The target is a YceI family protein from Bacteroidota.

Target sequence: MEQFRSFDQLRTNQLIIIRNGFFRPSFELSDGQFSYGKLSYGNIWKTTMILESAQKTWVIKRKAFFSRTLLIKDTYDIELGEVTPEILTRKVKLSMNNGFDAIYAYKKLFTRTFSLTSDQYGDILSVKTAMWGFKKPFEVSVDLDKLKTIPDMPLLVLLGVNLILIKQAQAAAAAGS

Starting minibinder sequence: MDKEELARLSAAERRRLFLAAYLRMKAMARRYGISREFFRKGVDELRDSALEDMPQDRETIDAMIRELQ

Structure prediction before any mutation:
């Protein structure tokens, strides 16, 4: 049984993502001492992504085989929101059924930082890709003041990581052709 | 994707799934400089797992692995 600490207990705005495994990885969200969540895959095809936290687990799937839209579901297969990449930009729109809307984006052309912002809350979190990290491929910054206001921050962090991983996989496919 | 969803895909779509999985492994192998032996073991594991999900594609998968290596 996985034990995750709640974000209510988080006392630092800097976290890391720890990779476990090489070809079938999982990704742990940690402050260096405690684990706050995990991203893993439900199959070898990586078409089902499982995001776990202390209180909740989410399942991420494509809306259809060729769709760029991802569905956010609970463990009862109830849709909670959608993630839609914009066609002409690198922005990714997040729309939760509870009314929370936000955008993931690289704010500069050559940045390694993937940021989540909303009109309502401003800058919420960012995920930075490490240049040479295998074991610690991502660094995460969160706004601690906004943790009390924005529900399910572990979902938002792990979803950001998941989106980067999808983009990396797409780039790998293009390069190998 | 469960076996039921896989059964609804065309043979071409299933080939694209396998190719995508193989290319992800190859990109990781290149990025971190792993040995050919370790990569080959990873491909063997991918093949075995893929045949568990898509046994009807055995010949196609084996042909793709020969061509891609």
């Amino acid at each position: 049984m996985e034990q995750f600490r709640s974000f209510d207990q988080l006392r630092t705005n800097q976290l890391i993502i720890i990779r476990n495994g090489f070809f079938r990885p999982s990704f742990e969200l940690s402050d260096g001492q405690f684990s706050y969540g995990k991203l893993s895959y439900g199959n070898i095809w990586k078409t089902t992504m499982i995001l776990e936290s202390a209180q909740k687990t989410w399942v991420i799937k494509r809306k259809a085989f060729f769709s760029r839209t991802l569905l956010i579901k609970d463990t009862y297969d109830i849709e909670l929101g959608e993630v839609t990449p914009e066609i002409l930009t690198r922005k990714v729109k997040l729309s939760m059924n509870n009314g929370f809307d936000a955008i993931y984006a690289y704010k500069k052309l050559f940045t390694r930082t993937f940021s989540l912002t909303s009109d309502q809350y401003g800058d919420i979190l960012s995920v930075k890709t490490a240049m040479w990290g295998f074991k610690k491929p991502f660094e995460v910054s969160v706004d601690l003041d906004k943790l009390k206001t924005i529900p399910d921050m572990p979902l938002l962090v792990l979803l950001g990581v998941n989106l980067i991983l999808i983009k990396q996989a797409q780039a790998a496919a293009a390069a190998g052709s | 994707m469960d076996k039921e969803e896989l059964a609804r895909l065309s043979a071409a779509e299933r080939r694209r799934l396998f190719l995508a999985a193989y290319l992800r492994m190859k990109a990781m192998a290149r990025r971190y400089g792993i040995s050919r032996e370790f990569f080959r073991k990873g491909v063997d594991e991918l093949r075995d797992s893929a045949l568990e999900d898509m046994p009807q594609d055995r010949e196609t998968i084996d042909a793709m692995i020969r061509e891609l290596q």

Every structure and binding effect here is predicted by computation, and none is measured.

The first variant makes the substitutions L23R, M25R and I34L in the starting binder, our initial reference. L23 rests against target A173, M25 against target F23, and I34 against target F22 and F23. Predicted affinity falls sharply, and no reliable binding pose emerges. Placing two arginines against nonpolar surface is a plausible cause, although I34L may contribute.

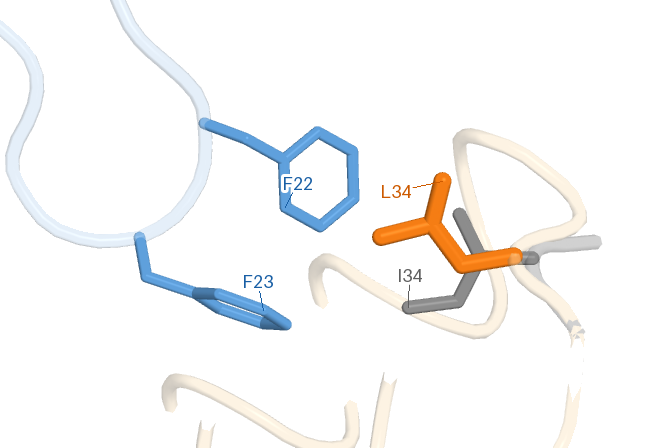
I34L near target F22 and F23, overlaid on the reference pose, with the old side chain gray, the new one orange and target residues blue. Each close-up shows one of several predicted models, with close polar atoms joined by dashes; some don't hold up in repeat predictions, and the text doesn't count them.

Next come M1F, E13D and R24V. Binder M1 makes backbone hydrogen bonds to target T47 and T48, E13 touches target F65 and F66, and binder R24 hydrogen-bonds to the backbone of target W45. This variant is a far poorer predicted binder, with uncertain placement. Valine cannot supply arginine's side-chain hydrogen bond, which may be part of the cost.

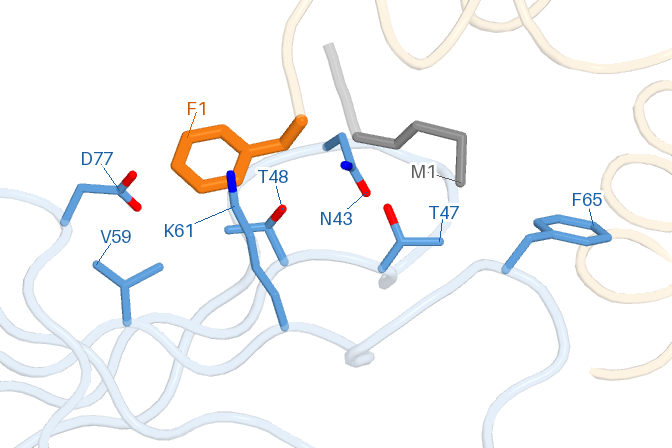
M1F, overlaid on the reference pose, near target T47, T48 and F65.

L17W, F18I and A50Y change three binder residues surrounding target W45, with L17 also reaching target F65. The modelled interaction gets much weaker, leaving no dependable pose. Two enlarged side chains may crowd the space that the target's tryptophan occupies.

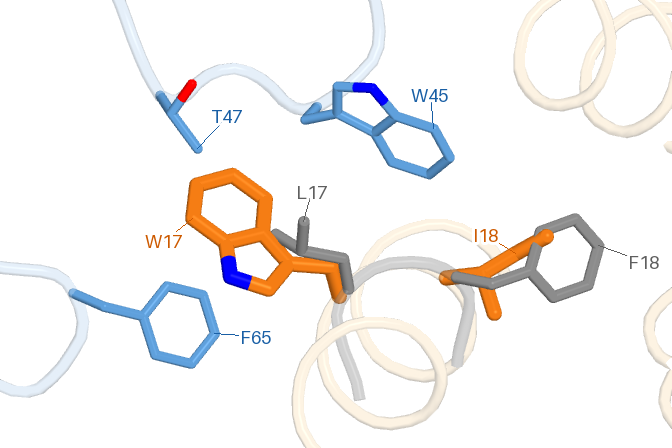
L17W and F18I, overlaid on the reference pose, beside target W45 and F65.

L23H and F38Y alter the binder's contacts with target A173 and with target F22 and F23, respectively. The pair is far inferior by the score. H23 only grazes target G176, while Y38 keeps target F23 but loses F22, which binder Y32 also leaves. Added polarity may suit these nonpolar contacts poorly.

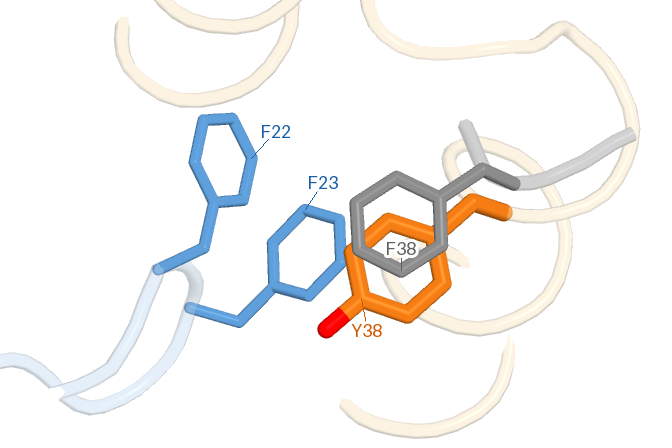
F38Y beside target F22 and F23.

Another variant combines E13A, R16V and F38L. Binder E13 and R16 both meet target F66, while F38 lies against target F22 and F23. Predicted affinity falls. A13 retains only target F65, and neither V16 nor L38 keeps a steady contact, suggesting that these shorter side chains cover the target's rings less well.

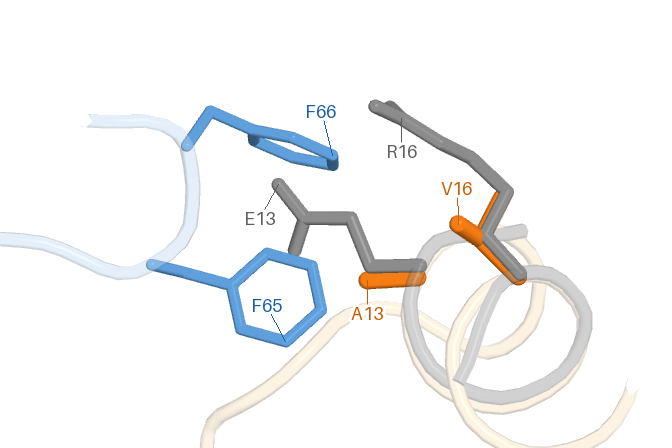
E13A and R16V beside target F65 and F66.

L9R, M28E and R31G follow. Binder L9 touches target F65, M28 sits among target R19, F22 and F134, and R31 brushes target A130 and M131. The set is predicted to diminish binding greatly and yields no trustworthy pose. Charges beside aromatic rings could be costly to bury, and glycine may loosen the binder's second helix.

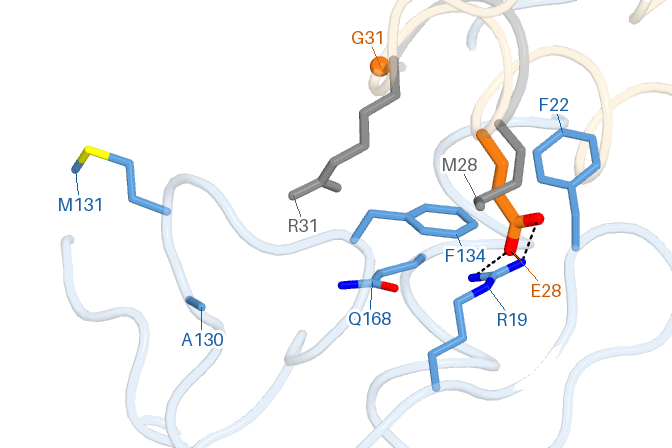
M28E and R31G near target R19, F22, A130 and F134.

Y32I and D53L replace two hydrogen-bonding binder residues: Y32 bonds to the backbone of target G133 while touching F22 and F134, and D53 bonds to target W45. Predicted affinity drops steeply, and the binder cannot be placed with confidence. Neither new side chain can hydrogen-bond, a likely part of the explanation.

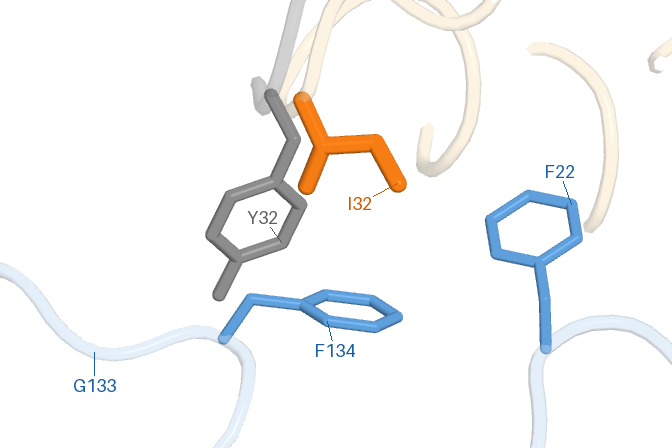
Y32I beside target F22, G133 and F134.

M28Y, F38W and S49Q each enlarge a binder side chain. M28 and F38 both contact target F22, while S49 hydrogen-bonds to target R24 and touches target I44. The result is a much poorer predicted binder without a settled pose, perhaps because the interface cannot absorb so much bulk at once.

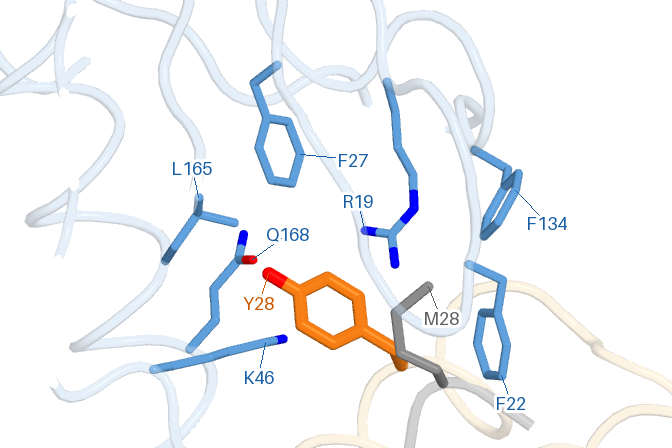
M28Y among target R19, F22, F134 and Q168.

M1S, Y32Q and G42V change binder residues that meet target T47 and F65, target G133 and F134, and, faintly, target F23, respectively. The modelled interaction becomes far weaker, with no reliable geometry. Losing the ring at position 32 may matter, but the three effects cannot be separated.

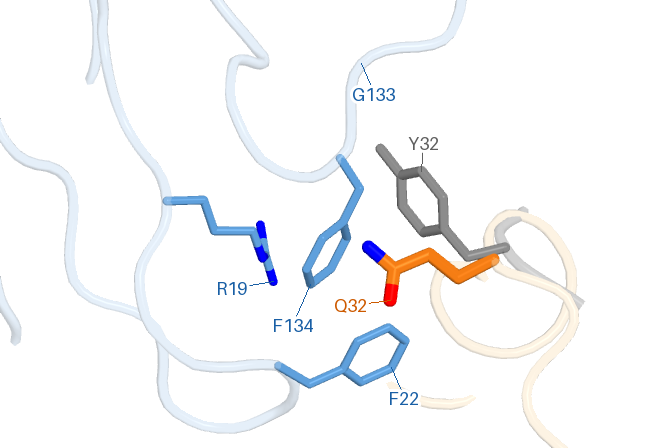
Y32Q, overlaid on the reference pose, near target F22, G133 and F134.

I34L, R36E and F38E come next. Binder I34 and F38 both lean on target F22 and F23, whereas R36 has no lasting target contact. This variant is greatly inferior by the score, and its pose is unresolved. A carboxylate facing two phenylalanines is the most obvious suspect.

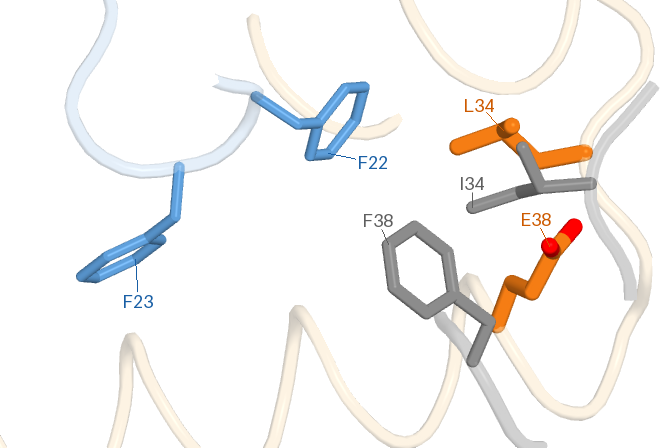
I34L and F38E beside target F22 and F23.

E13M, M28V and T60S act at three separate sites. Binder E13 lies against target F65 and F66, M28 against target R19, F22 and F134, and T60, in the fourth helix, has no steady target partner. Predicted affinity rises, and this variant becomes the reference. M13 keeps both rings, and V28 keeps target F22 and F134 but leaves R19. Binder M25 shifts from target F23 to F22, A29 gains target F22, and I34 gains target F134. Methionine probably suits aromatic surface better than glutamate, and the compact valine may let its neighbours settle closer.

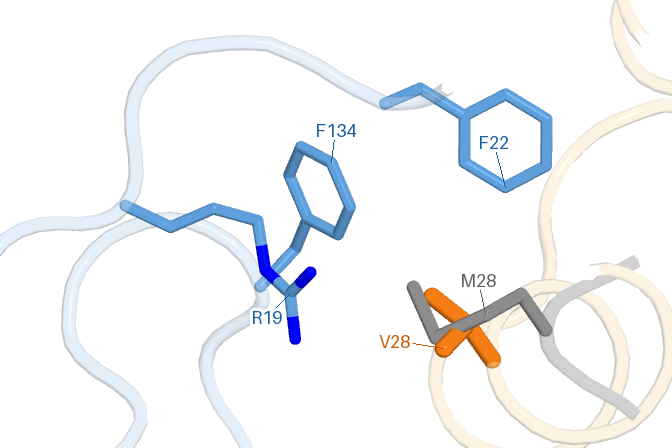
M28V beside target R19, F22 and F134.

On this new reference, L17V, R31A and Y32E are tried. Binder L17 contacts target W45 and F65, R31 skims target T129, A130 and Q168, and Y32 covers target G133 and F134. The combination is predicted to diminish binding severely, and no clear pose results. Trimming side chains and exchanging a ring for a charge probably removes useful packing.

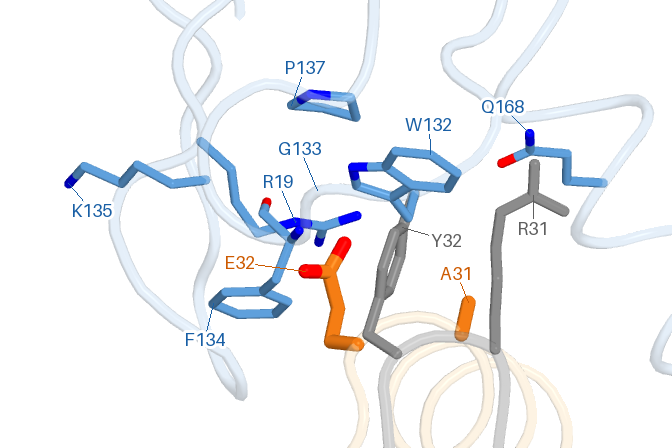
Y32E and R31A, overlaid on the reference pose, near target G133, F134 and Q168.

M25K changes a binder residue resting on target F22, while S60T restores a threonine away from the contacts. Predicted affinity falls a long way, leaving the placement uncertain. Lysine is the likelier cause, echoing the earlier variant that put arginine at position 25.

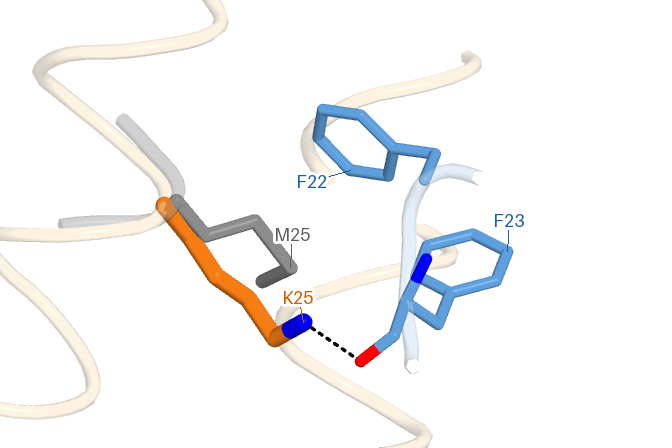
M25K beside target F22 and F23.

R16D and Y32F alter the binder's light contact with target F66 and its packing against target G133 and F134. The modelled interaction gets weaker. D16 has no steady partner, F32 keeps both of tyrosine's, and binder I34 loses target F134. The retained ring may explain why the decline is milder than in the other variants at position 32, but either substitution could cause it.

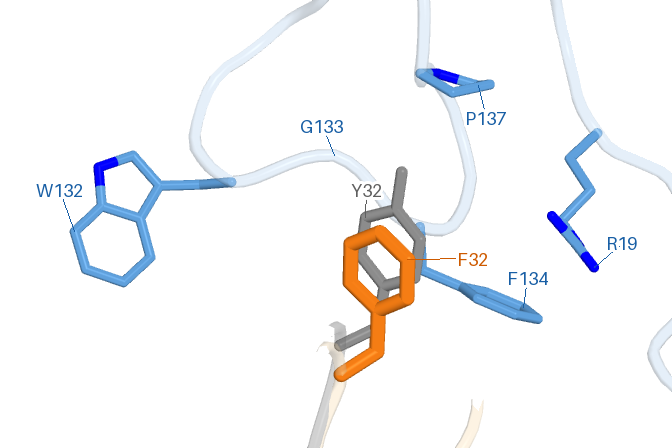
Y32F near target G133, F134 and P137.

M13E and V28M restore two starting residues, where binder M13 touches target F65 and F66 and V28 touches target F22 and F134. This variant is far inferior by the score. E13 holds only F66, and although M28 keeps both rings, binder A29 loses target F22 and I34 loses target F134. Because S60 remains, the earlier gain appears to come from position 13, position 28 or both.

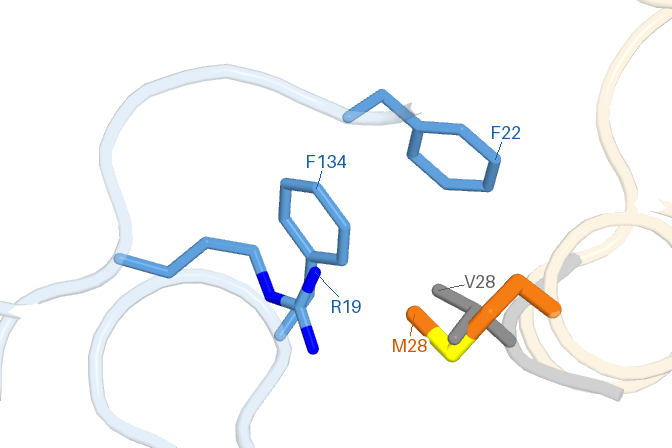
V28M beside target R19, F22 and F134.

I34M and D53E modify a binder loop residue touching target F134 and a third-helix residue hydrogen-bonded to target W45. Together they are predicted to boost binding, and both enter the reference. M34 reaches target F22 as well as F134, and E53 preserves the hydrogen bond, though binder A29 leaves F22. Flexible methionine may bridge the two rings better than branched isoleucine, but its effect is not isolated.

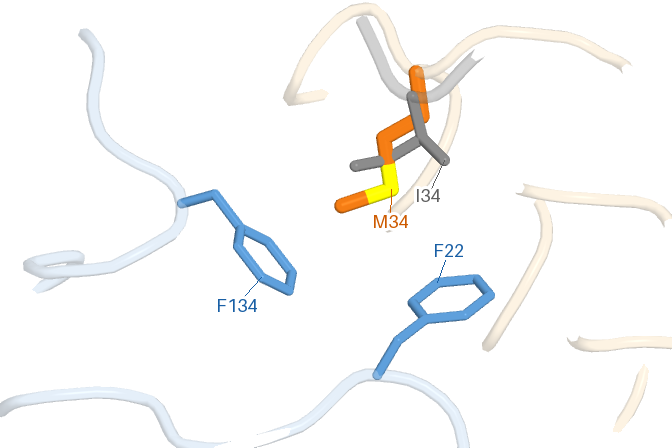
I34M beside target F22 and F134.

M1S, E53D and M54Y are then combined. Binder M1 contacts target T47 and F65, while E53 hydrogen-bonds to target W45 and M54 rests against it. The variant is a better predicted binder and becomes the reference. D53 keeps the hydrogen bond, and Y54 lies against W45. S1 makes no steady contact, but binder D2 now hydrogen-bonds to target N43 and T48 and forms a salt bridge with target K61. These polar contacts, the new aromatic pairing, or both may account for the gain.

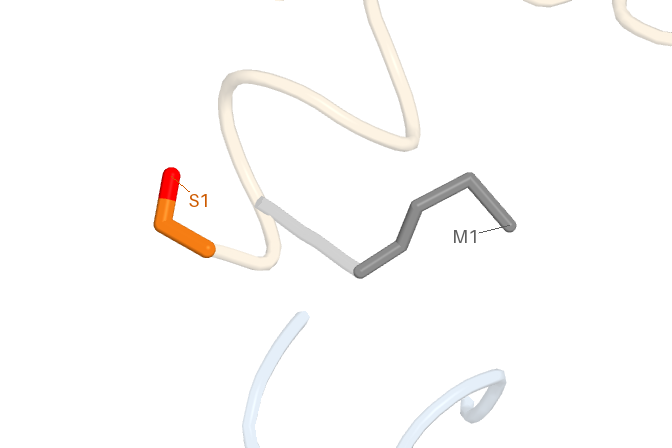
M1S, with the earlier binder overlaid on the variant's pose and no target residue near enough to draw.

This is the best design overall, far superior to the start by the score and with a confidently predicted interface. It carries M1S, E13M, M28V, I34M, M54Y and T60S.

Final sequence: SDKEELARLSAAMRRRLFLAAYLRMKAVARRYGMSREFFRKGVDELRDSALEDYPQDRESIDAMIRELQ

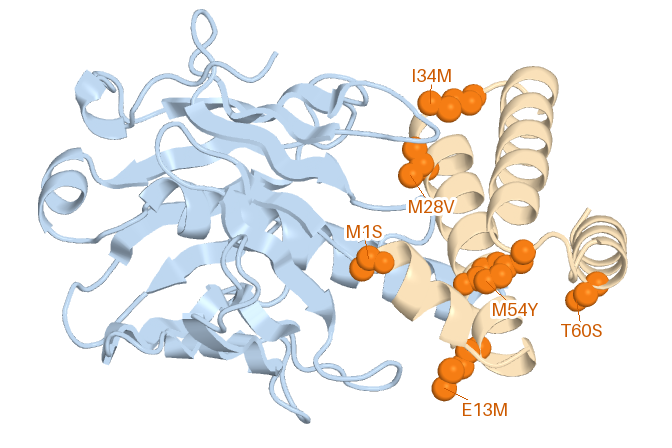
The final complex, with the target pale blue, the binder pale orange and side chains that differ from the start as orange spheres.

The predictions favor a binder that covers this target's aromatic residues with well-fitted, largely nonpolar side chains. Binder L9, M13 and L17 cover target F65, with M13 and R16 reaching F66. Binder L17, F18, Y54 and the small A21 and A50 surround target W45. The patch formed by target F22 and F134 takes methionines at binder positions 25 and 34, a compact valine at 28, tyrosine at 32 and phenylalanine at 38.

The favored polar contacts are binder R24 to the backbone of target W45, an acidic residue at binder position 53 hydrogen-bonded to the same tryptophan, and binder D2 to target N43, T48 and K61. Since substitutions come in groups, preferences at single positions remain inferences. With that caution, the predictions argue against charges at binder positions 25, 28 and 38, against losing the ring at 32, and against enlarging several interface side chains at once around target W45 or F22.